The target is a glyoxalase family protein from Devosia.

Target sequence: MILHVEIAATDLDRAMTFYRAVFGVAFAQPIDLHESRMAYAEGAMEGASWALCQGEVYVPTQNGTILYFAVDDIDAVLSRAETLGSAVLFPKTTLADGSHVAEIGDSEGNRIALQTRG

Starting binder sequence: SDEALQRVKDGEILEEKTVGNYLVIIYRDKDGKDRIVLFKIKDGEPVFVFDSEMPYEELKLDFENLIKLLQ

Every structure and effect on binding described here is a prediction model's guess, presumably a sensible one, and none has been measured.

The first mutant, N65R, is expected to be a far weaker binder than the starting design, which serves as the reference until a mutant improves on it. N65 sits on the binder's second helix, where it lies against the target's T17 and hydrogen bonds to it. With arginine there, the model cannot place the binder reliably. A long, positive side chain may be a bad match so near the target's R14.

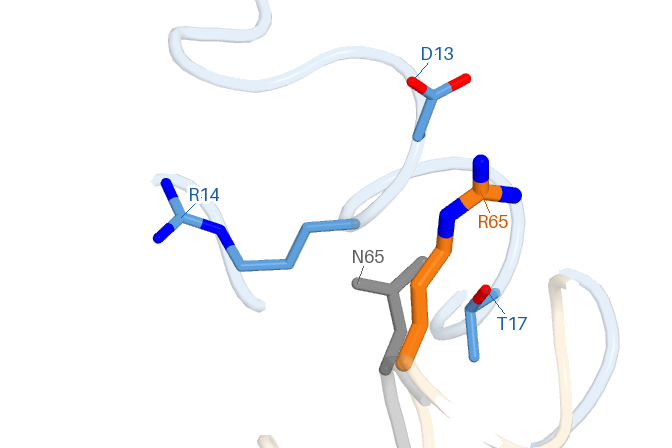
N65R with the target's D13, R14 and T17, showing the old side chain in gray, the new one in orange and target residues in blue. These views use one predicted model apiece and draw its polar contacts as dashes; some don't hold up in repeat predictions, and the text doesn't count them.

D62K, on the same helix, also gives a much poorer predicted binder. The aspartate hydrogen bonds to the target's T17 and forms a salt bridge with its R20, while the lysine mutant has no dependable binding mode. Reversing the charge probably turns an attraction to R20 into a repulsion.

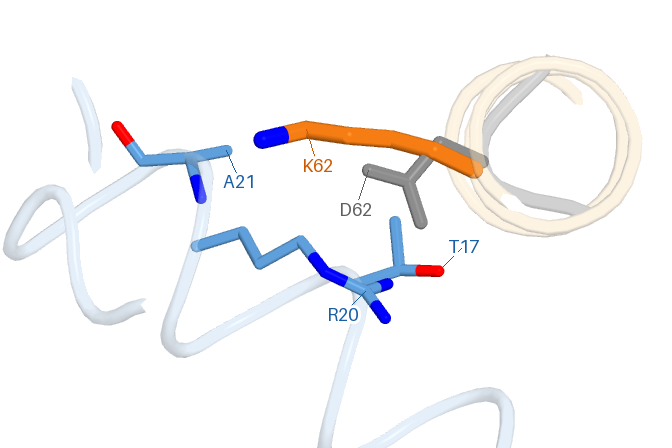
D62K overlaid on the reference pose, with the target's T17, R20 and A21.

Farther along the helix, L69Y is expected to make the binder much weaker. The leucine rests against the target's R14 and L84, and no convincing complex emerges with tyrosine. A rigid ring with a polar tip may be hard to fit between them.

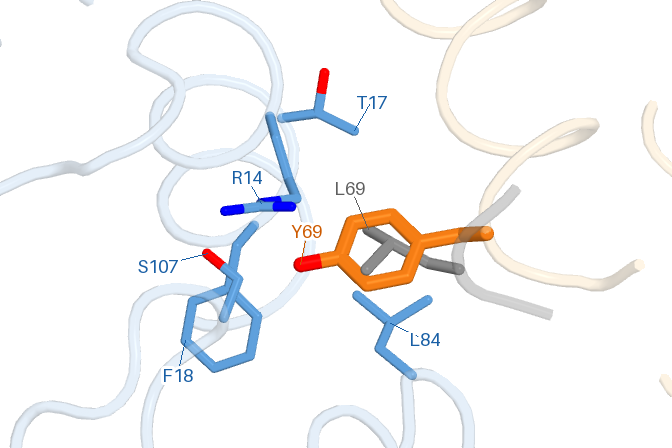
L69Y among target residues R14, T17, F18, L84 and S107.

D62F is a far poorer predicted binder, and its position on the target is uncertain. Phenylalanine can supply neither the hydrogen bond to the target's T17 nor the salt bridge to R20. Since a neutral residue fails here as lysine does, losing the aspartate's interactions may be damaging even without charge repulsion.

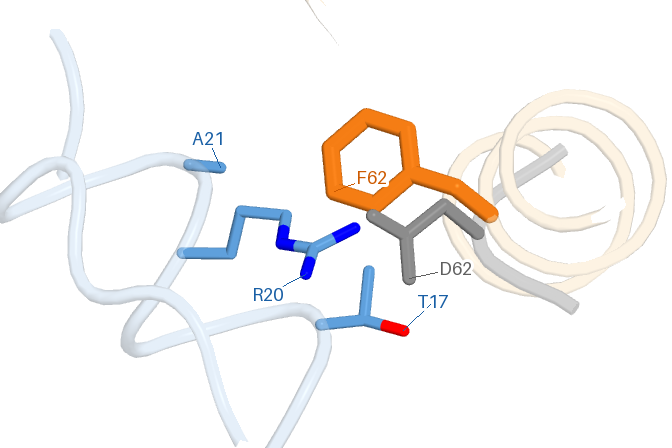
D62F beside the target's T17, R20 and A21.

With L69K, the design is expected to be a much weaker binder. The leucine's contacts with the target's R14 and L84 give way to an unreliable pose. Lysine is flexible, so charge is the likelier problem: it would bring a positive group close to both an arginine and a hydrophobic surface.

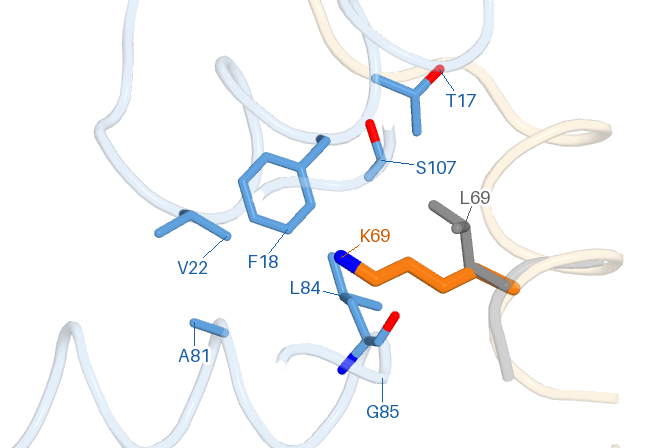
L69K superimposed on the reference pose, with target residues including T17, F18 and L84.

N65Q leaves predicted binding about the same. The glutamine gives up the hydrogen bond to the target's T17 but lies across D13, R14 and T17, while the binder's L70 loses touch with the target's L84. The broader contact may offset those losses. The reference keeps its asparagine.

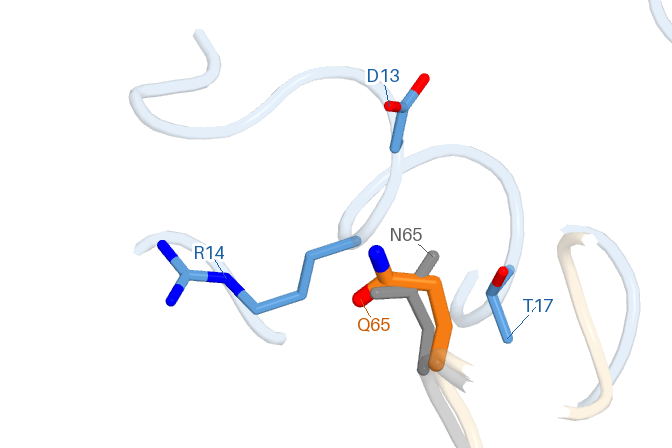
N65Q next to the target's D13, R14 and T17.

L66Y makes a far poorer predicted binder. From the second helix, L66 touches both T17 and L84, linking two helical stretches of the target. The model finds no trustworthy arrangement with tyrosine, which suggests that this space has little room for a large ring and its hydroxyl.

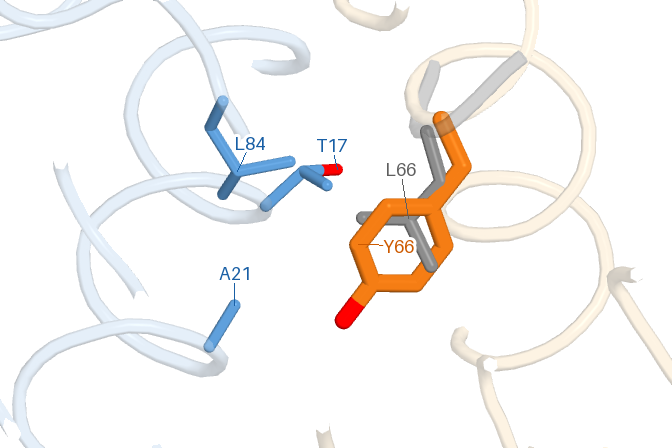
L66Y with target residues T17, A21 and L84.

N65E is expected to bind about as well as the reference and is not carried forward. Like glutamine, glutamate trades the hydrogen bond to the target's T17 for contact along D13, R14 and T17, and the binder's L61 now reaches D13 too. However, the new negative charge sits close to the target's D11 and D13, which may cancel any benefit.

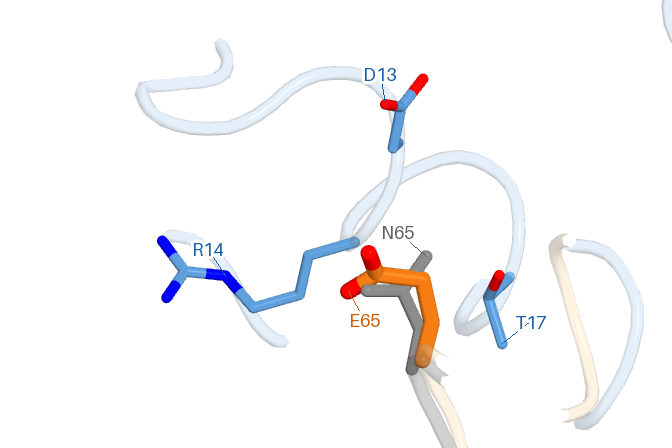
N65E alongside the target's D13, R14 and T17.

On the binder's fourth strand, F50M yields a poorer predicted binder. Methionine still touches the target's A21, as phenylalanine does, but the binder's E58 loses its salt bridge to the target's R20, and D62 no longer packs against that arginine. The ring may help hold the binder at an angle that suits these helix contacts.

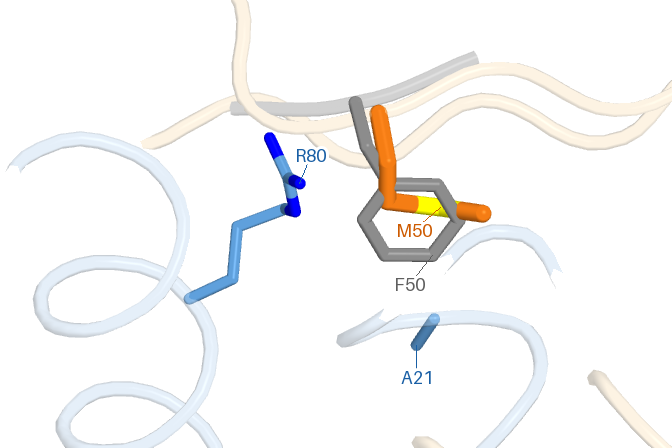
F50M near the target's A21 and R80.

A much weaker binder is expected from L66H. Where leucine nestles against the target's T17 and L84, histidine leaves the complex poorly defined. Taken with the tyrosine result, this suggests that the site prefers an aliphatic side chain to a ring carrying polar atoms.

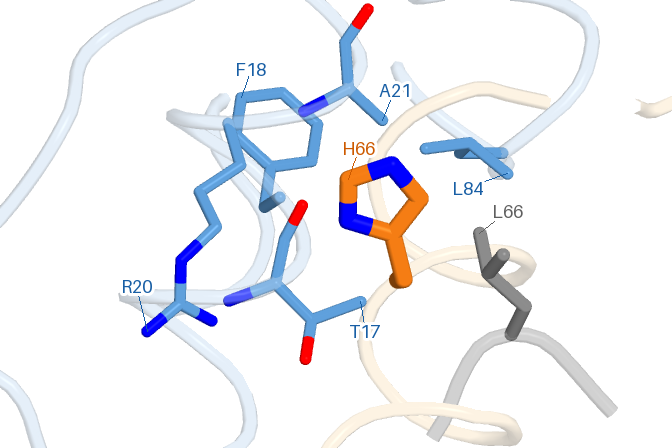
L66H placed on the reference pose, with the target's T17, F18, R20, A21 and L84.

The double mutant M54F/N65R is a far poorer predicted binder. In the reference, M54 on the fourth strand leans on the target's R20 and N65 hydrogen bonds to T17, but the mutant cannot be placed with confidence. N65R alone is similarly damaging, so the pair says little about phenylalanine at position 54.

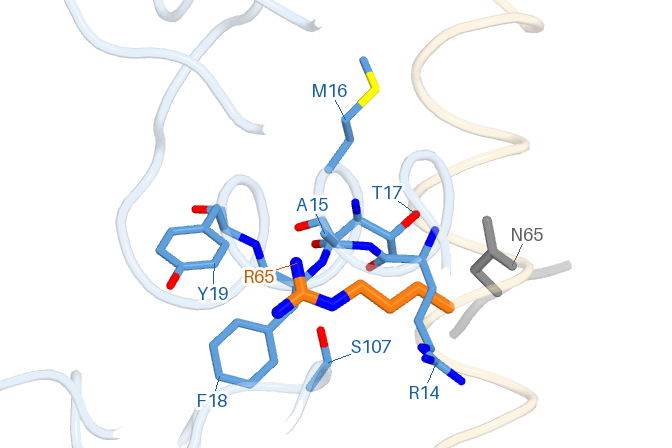
N65R from M54F/N65R, overlaid on the reference pose, with target residues including R14, T17 and F18.

L69M is expected to be a stronger binder, and it becomes the reference. Methionine keeps the leucine's contacts with the target's R14 and L84 and extends to T17 and F18. Elsewhere, the binder's L61 gains contact with the target's D13, while L70 loses contact with the target's L84. A slim, flexible, uncharged side chain seems able to follow this surface in a way that rigid tyrosine and charged lysine cannot.

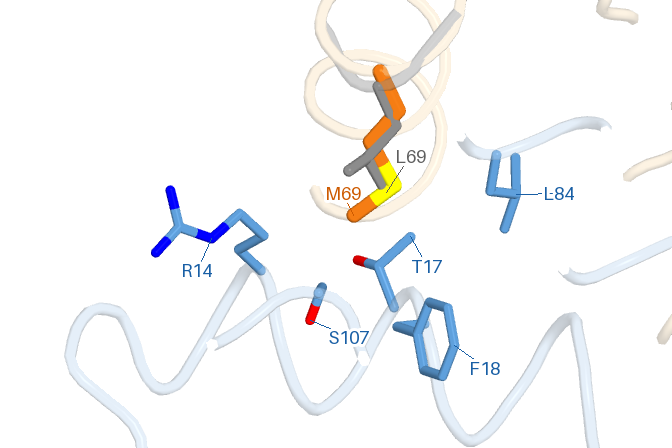
L69M among the target's R14, T17, F18, L84 and S107.

Against this new reference, V49Q/D62L is a much poorer predicted binder, with no settled position on the target. V49, on the fourth strand, normally touches the target's R80. Leucine at 62 is close to aspartate in shape but cannot make its polar bonds to the target's T17 and R20. The earlier D62 mutants make that loss the likely cause, though V49Q may contribute.

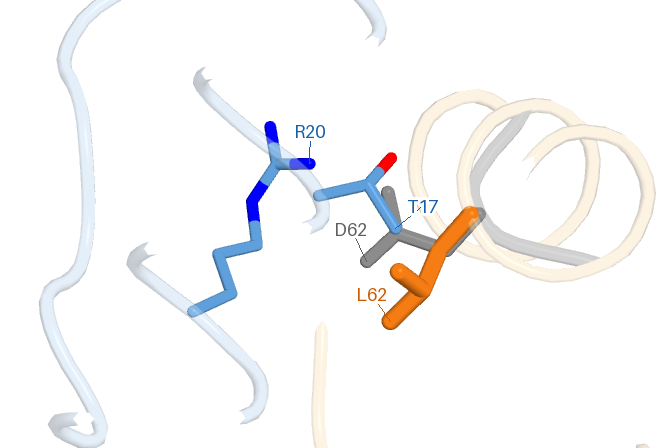
D62L from V49Q/D62L, set on the reference pose, with the target's T17 and R20.

N65D is expected to produce a far weaker binder. In the current reference, N65 hydrogen bonds to both the target's T17 and the backbone of D13. Aspartate keeps the T17 bond but loses the backbone one, and the binder's L61 also parts from D13. Unlike asparagine, aspartate has no side-chain NH to donate. Glutamate was tolerated in the starting design, perhaps because its extra length allows compensating contacts and more freedom to position the charge.

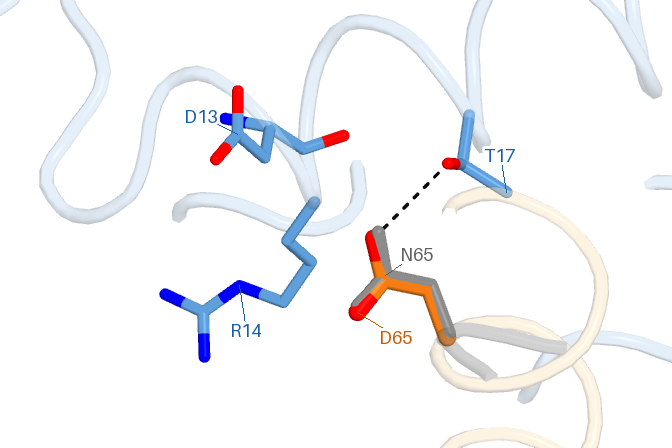
N65D with target residues D13, R14 and T17.

E58K, earlier in the second helix, gives a much poorer predicted binder. The glutamate lies against the target's R20 and forms a salt bridge with it, whereas lysine makes no lasting contact with the target. The binder's F50 also loses a contact with the target's R80. As at position 62, a positive charge appears unwelcome near R20.

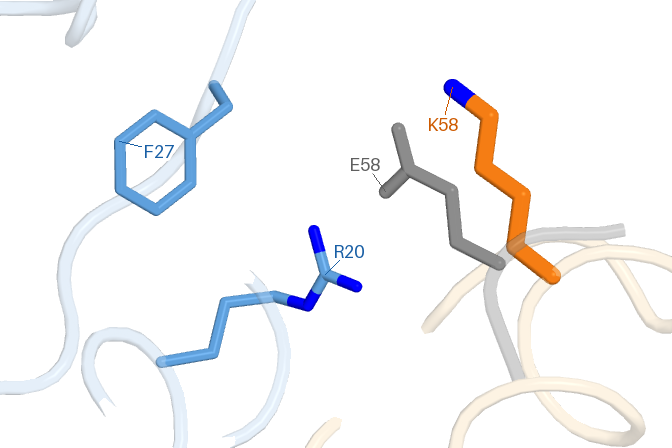
E58K near the target's R20 and F27.

N65E/L70F is expected to be a far weaker binder. It replaces both the asparagine that bonds to the target's D13 and T17 and the helix leucine that touches T83, and no reliable complex results. Suspicion falls on the bulky phenylalanine, since N65E alone made little difference. But that comparison came before L69M, when N65 had no backbone hydrogen bond to lose, so either mutation could be responsible.

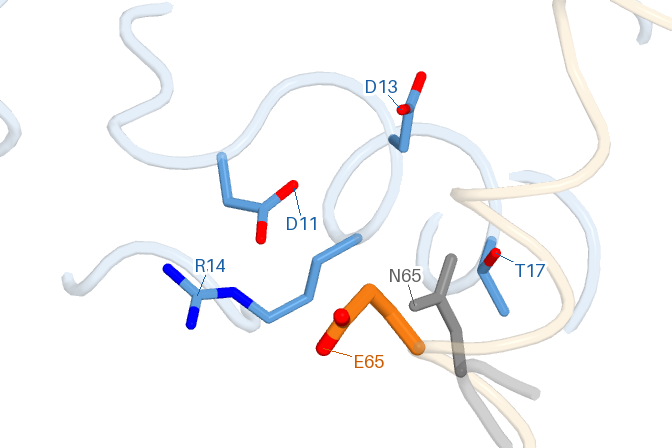
N65E from N65E/L70F, superimposed on the reference pose, with the target's D11, D13, R14 and T17.

S52Y is a better predicted binder and joins L69M in the reference. The small serine on the fourth strand has no consistent contact with the target, while tyrosine reaches R20 and A21. Its ring probably helps by covering the alanine's methyl group and part of the long arginine side chain, adding buried surface with no existing contact lost.

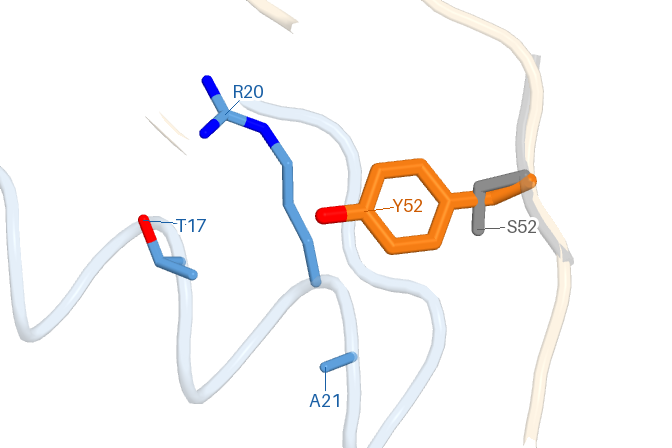
S52Y beside the target's T17, R20 and A21.

M54Q/L66K is expected to leave the binder much weaker. The mutations replace hydrophobic side chains that meet the target, M54 at R20 and L66 at T17 and L84, and the pose becomes uncertain. Burying a lysine would be costly, in keeping with the other results at position 66, but its effect cannot be separated from that of M54Q.

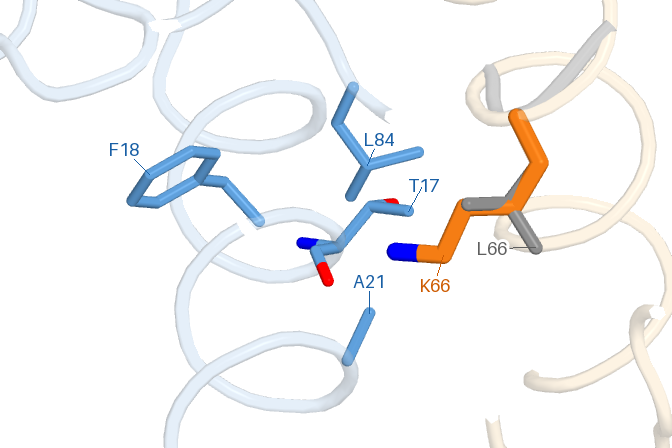
L66K from M54Q/L66K, overlaid on the reference pose, with the target's T17, F18, A21 and L84.

Y22N/F48N makes a better predicted binder, and both mutations are kept. Y22, on the binder's second strand, rests on the target's T83, which the smaller asparagine only grazes. Meanwhile L38 and K40 on the third strand come into contact with T83, and K40 hydrogen bonds to it. Removing the ring may give them room to approach. Position 48, on the fourth strand, has no stable target contact before or after, so contacts reveal no role for it, and neither mutation can be credited alone.

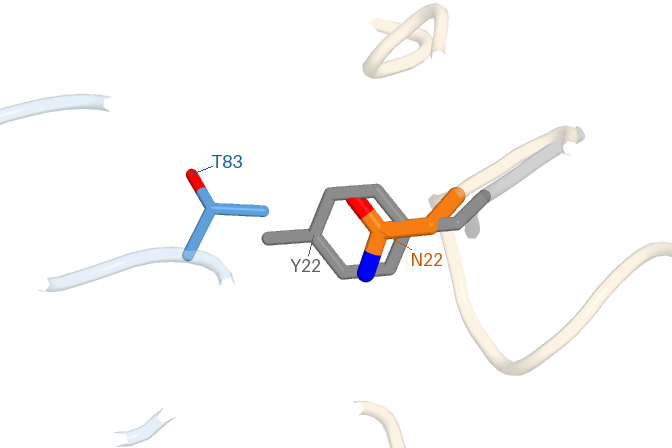
Y22N from Y22N/F48N, with the target's T83.

The best design overall thus carries Y22N/F48N/S52Y/L69M. It is expected to be a far stronger binder than the starting design, and its interface is predicted with confidence.

Final binder sequence: SDEALQRVKDGEILEEKTVGNNLVIIYRDKDGKDRIVLFKIKDGEPVNVFDYEMPYEELKLDFENLIKMLQ

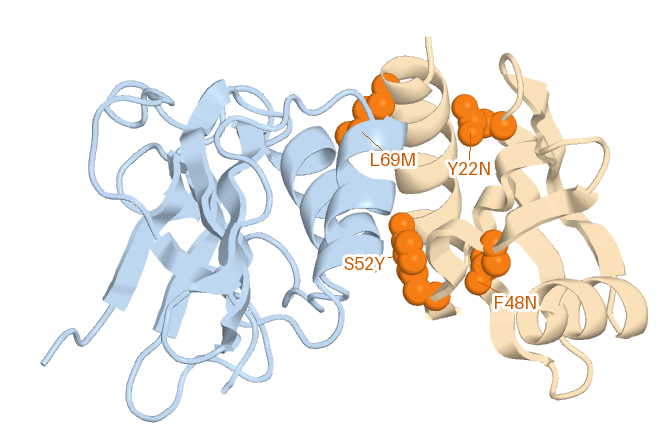
The whole final complex, with the target in pale blue, the binder in pale orange and side chains that differ from the start as orange spheres.

Against this target, the predictions favor a binder that covers two helical stretches, D13 to A21 and R80 to L84. The polar anchors lie on the binder's second helix. Position 62 does best as aspartate, bonding to the target's T17 and R20. Asparagine suits position 65, where it bonds to T17 and the D13 backbone, although glutamine and glutamate do about as well in the starting design. Glutamate is strongly preferred to lysine at 58, even though its salt bridge is not among the final contacts.

Around these anchors, the predictions favor well-fitted hydrophobic side chains: leucine at 66 between the target's T17 and L84, and flexible methionine at 69 reaching F18, flanked by the binder's L61 and L70. Aromatic rings fare well at positions 50 and 52 of the fourth strand, where, along with V49 and M54, they cover the target's R20, A21, R80 and L84. Asparagines at 22 and 48 are favored as a pair, with the binder's L38 and K40 then meeting the target's T83.

The changes to avoid, by the same predictions, are positive charges at binder positions 58, 62, 65 and 69, rings at 62, 66 and 69, aspartate at 65, and trading the ring at 50 for methionine.